Side-chain swaps in a minibinder against a Haladaptatus Roadblock/LAMTOR2 protein

A lone tryptophan sits on a strand of the target, a Roadblock/LAMTOR2 domain-containing protein from Haladaptatus, beside a helical stretch that mixes hydrophobic and charged side chains. A helical minibinder of 94 residues is modelled against this site. Every structure and binding effect described here is a computed prediction, and none is an experimental finding.

Target sequence: MNADELITELQDAVGDSLRTIAIGDADSETFSIAFMRDDIGALYSDSERQKIAHDLVLENLVEVRQEDLFEPLGDLQFTTRVFEHGINVIGWGGTRGAFIGLDPDETLIPTTIRACRTVFD

Starting binder: REEIAKKMQEILDELDELVKKYPDDNGAFKEVIDKMKESYEDLVSGGDYNPFSILKALNKLKKSDFYKKNKKLSDKFFDLFVIFIYYFKEYISQ

In silico complex, binder last:
């Protein structure tokens, strides 16, 4: 996964509605912010972002069970959470994962997933 | 908070017993349990825990032939694993 390519694809797909792109890497045991819209940068401290990143990894660990429960569907690729004031799309592929924060418009979900798929793998 | 930590320790002990009944050829189940223990100890001591290390070990386990072939062990392991992660998250939120 190329972070610059992901930023470009998502900005083309959802424009100014893109809030955040963060990338996790299990092999290097790291998490990094690839993109953050200016207004989002004021909402969370670095410490709060680290806690969020760790919680997202914990969520991924639990979500692996979904692949066993729904084995004919194959691997779980994306999880979407729709909040009152924002949308989070999380995608994990093997050792790497992406967190994408969006403005609260459900029409962004399919375009975001398609954009991620053009860059993942 | 102390009760949540006790639940996590009981699960780790139960996982140790489970793996003894089904020795794995490459230690992949043991590695996940060891990383769970490390994260548990870091969490309850107030230190920085590392959930990426659990993820790395879990990914290695899911690739193993032993995991794929031994459904009984794998199902029992995941049941306990999911409950452990649930309590881990509850501990953080307290």
């Amino acid at each position: 996964m190329n972070a610059d390519e992901l930023i470009t694809e998502l900005q083309d797909a959802v424009g100014d509605s893109l809030r955040t792109i963060a990338i996790g890497d299990a092999d290097s045991e790291t998490f990094s912010i690839a993109f953050m819209r200016d207004d989002i940068g004021a909402l969370y401290s670095d410490s709060e972002r680290q806690k969020i990143a760790h919680d997202l990894v914990l969520e991924n660990l639990v979500e692996v069970r979904q692949e066993d429960l729904f084995e004919p569907l194959g691997d779980l690729q994306f999880t979407t959470r729709v909040f009152e004031h924002g949308i989070n799309v999380i995608g994990w592929g093997g050792t790497r994962g992406a967190f994408i924060g969006l403005d609260p418009d459900e029409t962004l979900i399919p375009t975001t997933i398609r954009a991620c798929r053009t860059v993942f793998d | 908070r102390e009760e949540i930590a006790k639940k996590m320790q009981e699960i780790l002990d139960e996982l140790d017993e489970l793996v003894k009944k089904y020795p794995d050829d490459n230690g992949a189940f043991k590695e996940v349990i060891d990383k769970m223990k490390e994260s548990y100890e870091d969490l309850v001591s107030g230190g920085d825990y590392n959930p990426f290390s659990i993820l790395k070990a879990l990914n290695k386990l899911k690739k193993s032939d032993f995991y794929k072939k031994n459904k009984k062990l794998s199902d029992k392991f995941f049941d306990l694993f999911v409950i452990f992660i649930y309590y881990f998250k509850e501990y953080i939120s307290q």

The binder faces the target mainly with helices 3 and 5. Each candidate carries one or two swaps and is compared with the reference, the best design so far, which at first is the starting binder.

1. F52->Y adds a hydroxyl to a helix 3 ring that lies against target D25, E29, T30, F31 and V57. The variant is predicted to be about as good as the reference and is not kept. Y52 touches target A26, E29 and V57 but leaves D25, T30 and F31, while binder K56 gains a salt bridge to E29. The gains and losses seem to cancel.

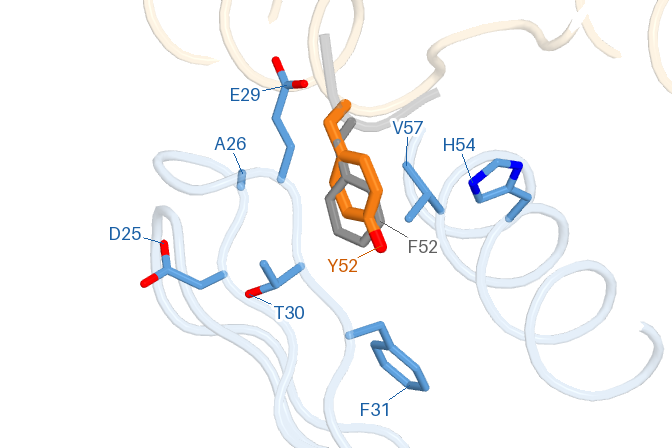
F52->Y near target D25, A26, E29, T30, F31 and V57, with the old side chain gray, the new one orange and target residues blue. Dashes in these pictures mark polar contacts in a single prediction; the discussion ignores those that don't recur across predictions.

2. I85->S puts a small polar residue in helix 5, where the isoleucine rests on target L58 and V62. The swap is expected to weaken binding greatly and is dropped. The model cannot place this binder with confidence, so its contacts are unknown. Serine probably leaves a hydrophobic patch poorly covered.

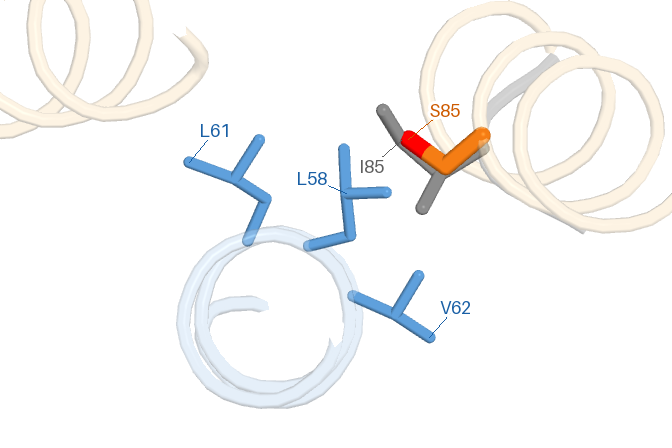
I85->S with target L58, L61 and V62.

3. Y49->L and I85->L replace a loop tyrosine that touches target H54 and the same isoleucine over L58 and V62. The pair is predicted to underperform the reference, which stays. Again no reliable bound arrangement emerges. Both positions remain hydrophobic, so shape may matter, but this candidate cannot show which swap is responsible.

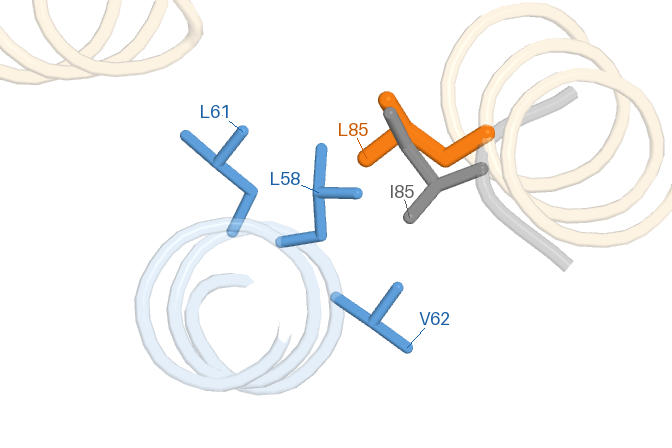
I85->L with target L58, L61 and V62.

4. F52->W and F78->M enlarge the ring lying on target D25, E29, T30, F31 and V57 and replace a helix 5 ring that touches V64. For this binder, the pair helps predicted binding by a large margin and becomes the reference. W52 keeps the old contacts, adds target G24, A26 and W92, and hydrogen bonds to the backbone of E29. M78 lies against target R65, and new salt bridges join binder K56, K71 and D75 to target E29, E71 and R65, respectively. The indole, with its broad face and NH donor, is a plausible source of the gain, although neither swap is tested alone.

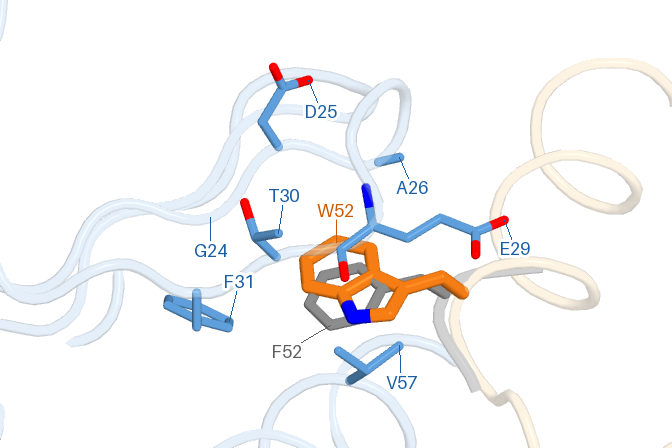
F52->W with target G24, D25, A26, E29, T30, F31 and V57.

5. N59->F places an aromatic ring in helix 3, where the asparagine now touches target T95. Introduced into the binder, it leaves predicted affinity about the same and is not adopted. F59 lies against both G94 and T95. This target loop appears to accept a larger, less polar neighbor without rewarding it.

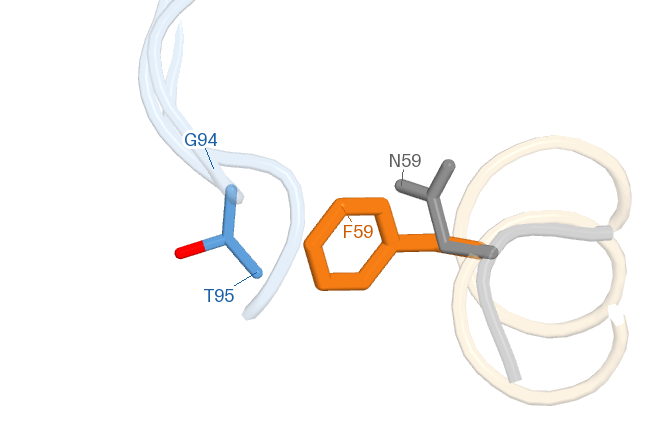
N59->F with target G94 and T95.

6. P51->R changes a proline at the start of helix 3 that nestles against target H54, V57 and L58. With this swap, the modelled hold on the target loosens sharply, and the reference stands. The placement of the binder is too uncertain to read contacts from. A long, charged side chain probably fits this snug, largely hydrophobic spot badly, and the proline may also help set the start of the helix.

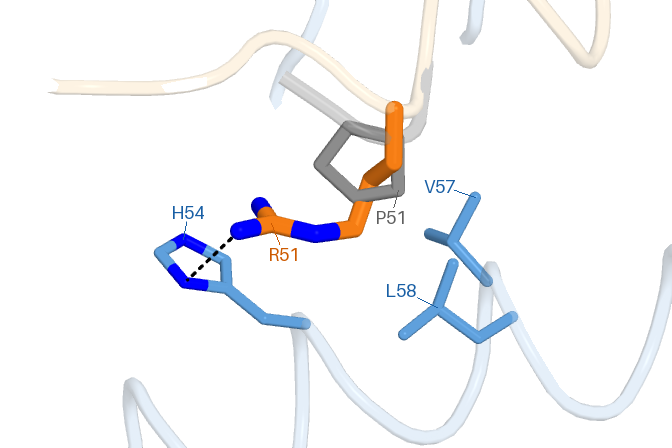
P51->R with target H54, V57 and L58.

7. I54->M exchanges a branched helix 3 side chain touching target L61 for a flexible, unbranched one. The predicted verdict is that it makes little difference, so I54 stays. M54 still rests on L61, suggesting that either hydrophobic shape can supply this contact.

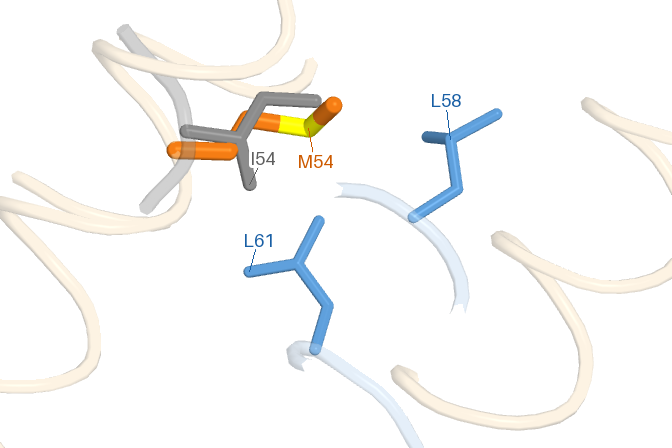
I54->M with target L58 and L61.

8. K62->R alters a helix 3 lysine that lies on target V64 and, in the current reference, forms a salt bridge with D68. The swap is expected to improve binding and is carried forward. R62 keeps those contacts, adds a salt bridge to target E67 and hydrogen bonds to the backbone of V64. The likely advantage is the guanidinium group, which can donate hydrogen bonds to several acceptors over a wider span than the lysine amine.

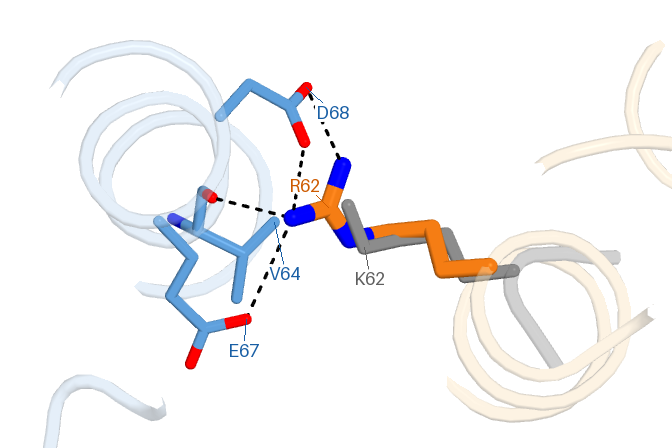
K62->R with target V64, E67 and D68.

9. R62->D shortens the side chain that engages target V64, E67 and D68 and reverses its charge. Set against the reference, it is predicted to fall short, so the arginine stays. D62 makes no lasting contact with the target, and the links from binder Y67 to target D68 and from binder K71 to target E71 also disappear. Together with the lysine result, this suggests that the acidic patch favors a long, positively charged partner.

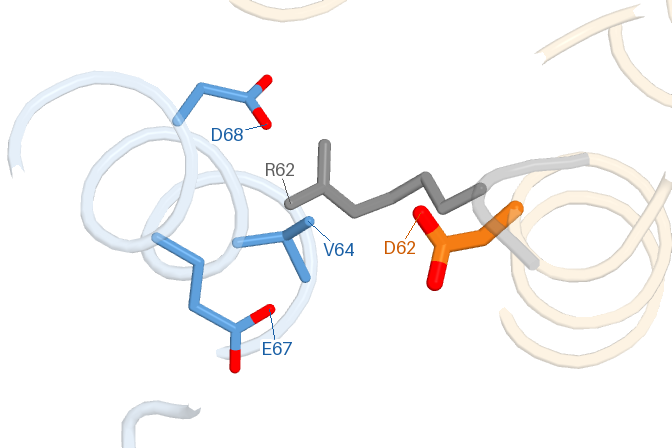
R62->D with target V64, E67 and D68.

10. L55->M changes a helix 3 leucine that sits against target V57, L61 and W92. For this binder, methionine helps predicted binding, and the candidate becomes the reference. M55 retains those neighbors and also reaches target N60 and T95. Its slender, flexible chain probably follows the surface between the target's helix and strand more closely.

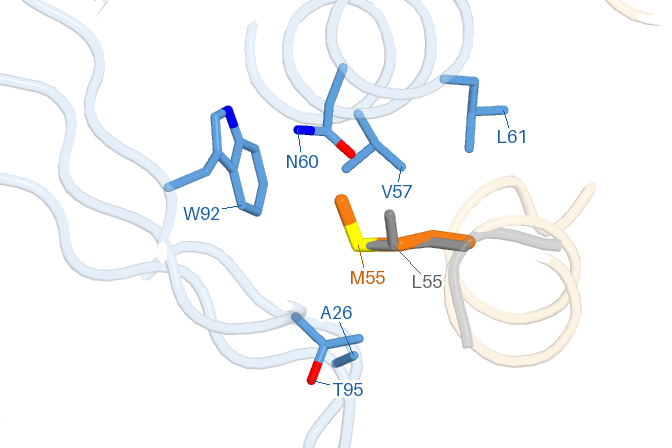
L55->M with target V57, N60, L61, W92 and T95.

11. D25->E lengthens an acidic residue in a binder loop that has no steady contact with the target. The resulting affinity is predicted to be conserved, and the swap is not kept. Binder E25 also stays clear of the target, so the same charge on a longer chain presumably changes little.

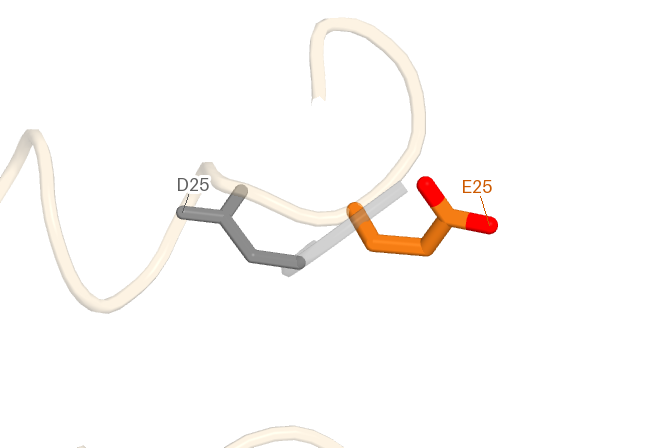
D25->E in the binder, with no target residue close enough to draw.

12. V82->A and I92->A trim two helix 5 side chains, the valine resting on target V62 and R65 and the isoleucine only grazing L58. With both swaps, the computed hold loosens, and they are discarded. A82 now only brushes its neighbors, A92 has no regular target contact, and binder D75 loses its bonds to R65. The valine's greater involvement makes it the likelier cause, but the two effects are not separated.

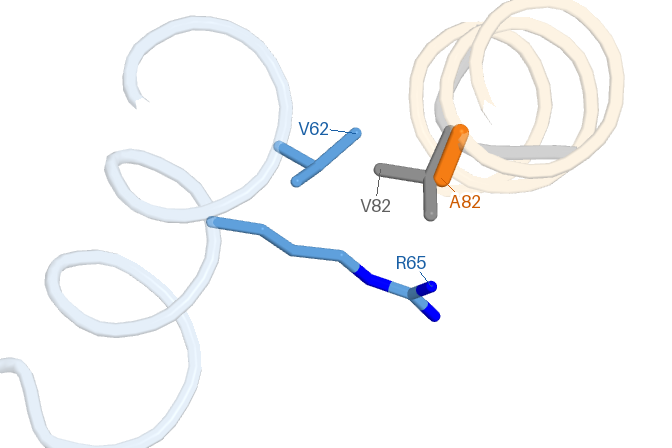
V82->A with target V62 and R65.

13. K30->Q in helix 2 and S53->A in helix 3 change binder residues that make no persistent contact with the target. The variant is judged about equal in predicted binding, and the reference is retained. Neither new side chain engages the target, which likely explains why removing a charge and a hydroxyl is tolerated.

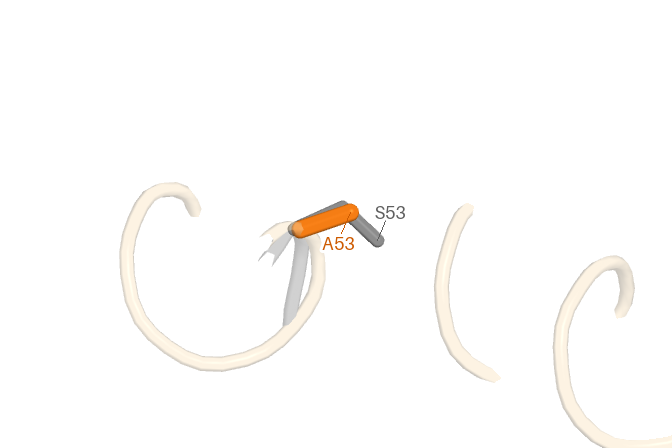
S53->A in the binder, with no target residue near enough to show.

14. F81->A removes a helix 5 ring that lies on target L61. This is expected to weaken binding, so F81 remains. A81 no longer reaches the target, and in helix 3, binder M55 loses target N60 and T95 while N59 also loses T95. The ring may both cover L61 and brace the neighboring binder helix.

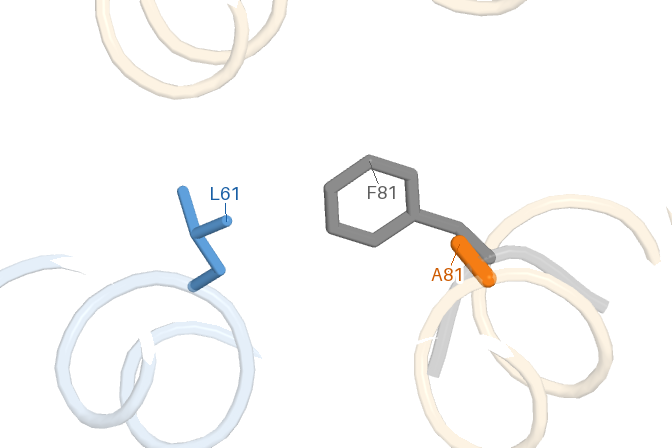
F81->A with target L61.

15. Y49->L and M55->F replace the tyrosine now touching target H54 and L58 and the methionine touching V57, N60, L61, W92 and T95. The pair is predicted to trail the reference and is set aside. L49 only skims H54, whereas F55 keeps all the methionine's neighbors and adds target A26. Binder N59 loses target T95, and V82 loses R65. Thinner coverage at position 49 or a rigid ring at 55 could each be at fault.

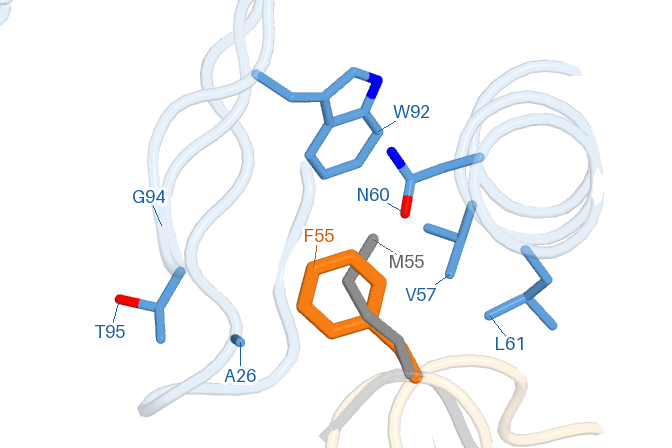
M55->F with target A26, V57, N60, L61, W92 and T95.

16. I85->L, now on its own, moves the branch point of a side chain that in this reference covers target L58, L61 and V62. For this binder, it hinders predicted binding and is not kept. L85 holds on to L61 and V62 but loses L58, and binder V82 slips off V62. Since serine also fares poorly here, the patch seems to favor isoleucine's shape as well as its hydrophobicity.

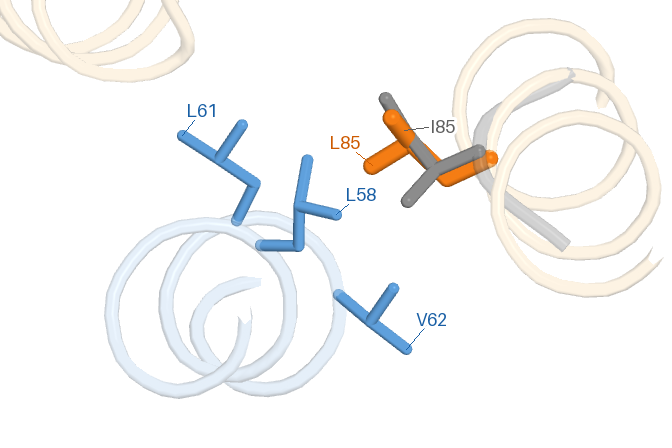
I85->L with target L58, L61 and V62.

17. K20->A removes a helix 1 lysine with no steady target contact, and D75->N neutralizes a helix 5 aspartate tied to target R65 by a salt bridge and a backbone hydrogen bond. Introduced together, they leave predicted affinity roughly where it is, and neither is adopted. A20 stays out of the interface, while N75 still hydrogen bonds to R65. A neutral polar partner may be enough there, provided the other swap is not masking a loss.

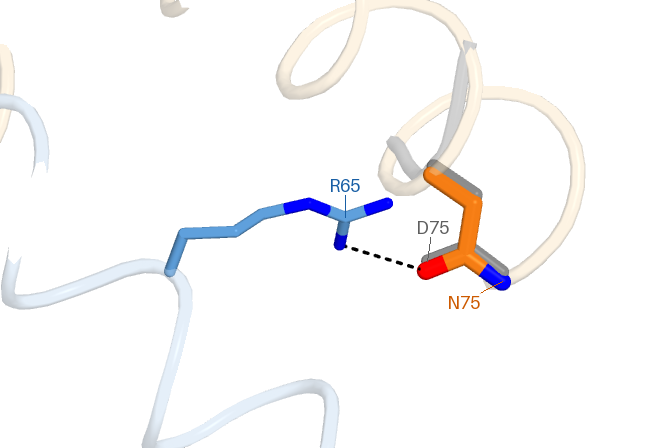
D75->N with target R65.

18. Q9->E adds a negative charge to helix 1, at a position that does not engage the target. The modelled hold is essentially unchanged, and Q9 stays. Binder E9 makes no lasting contact either, and its charge is probably too remote to matter.

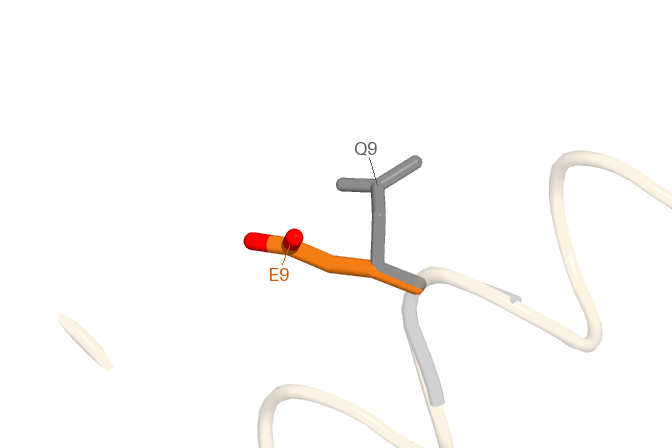
Q9->E in the binder, with no target residue within drawing range.

The best design overall is candidate 10, which carries F52->W, L55->M, K62->R and F78->M. It is predicted to bind far better than the starting binder, and its interface is modelled with confidence.

Final binder: REEIAKKMQEILDELDELVKKYPDDNGAFKEVIDKMKESYEDLVSGGDYNPWSIMKALNKLRKSDFYKKNKKLSDKFMDLFVIFIYYFKEYISQ

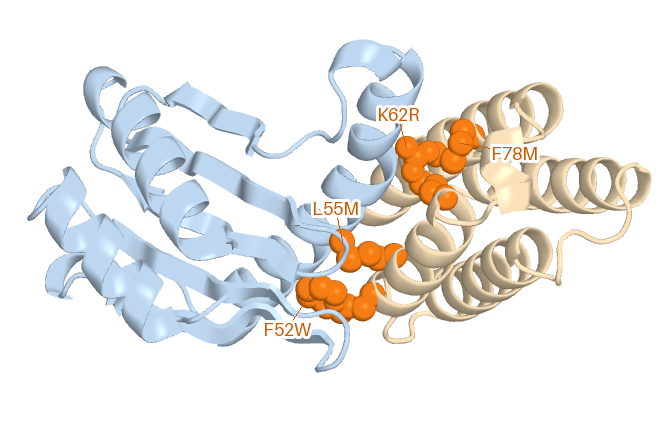
The whole final complex, with the target pale blue, the binder pale orange and side chains that differ from the start as orange spheres.

For this target, the predictions favor close hydrophobic coverage of the helical face formed by V57, L58, L61 and V62. The binder supplies it with a compact proline at 51, a phenylalanine at 81 and an isoleucine at 85, probably aided by V82 and Y49. Position 54 accepts isoleucine or methionine. Toward target W92, they favor a flexible methionine at binder position 55 and a tryptophan at 52 that also bonds to the target's E29 backbone, though the tryptophan's benefit is seen only together with M78.

At the polar edge, the predictions favor arginine at binder position 62, facing target E67 and D68. The final model also pairs binder K56, K71 and K89 with target acids, and binder D75 and D79 with target R65, although the charge at 75 appears dispensable. The changes to avoid are an acid at 62, arginine at 51, serine or leucine at 85, alanine at 81, and the pairs V82->A with I92->A and Y49->L with M55->F. The swaps tried away from the interface offer no predicted gain.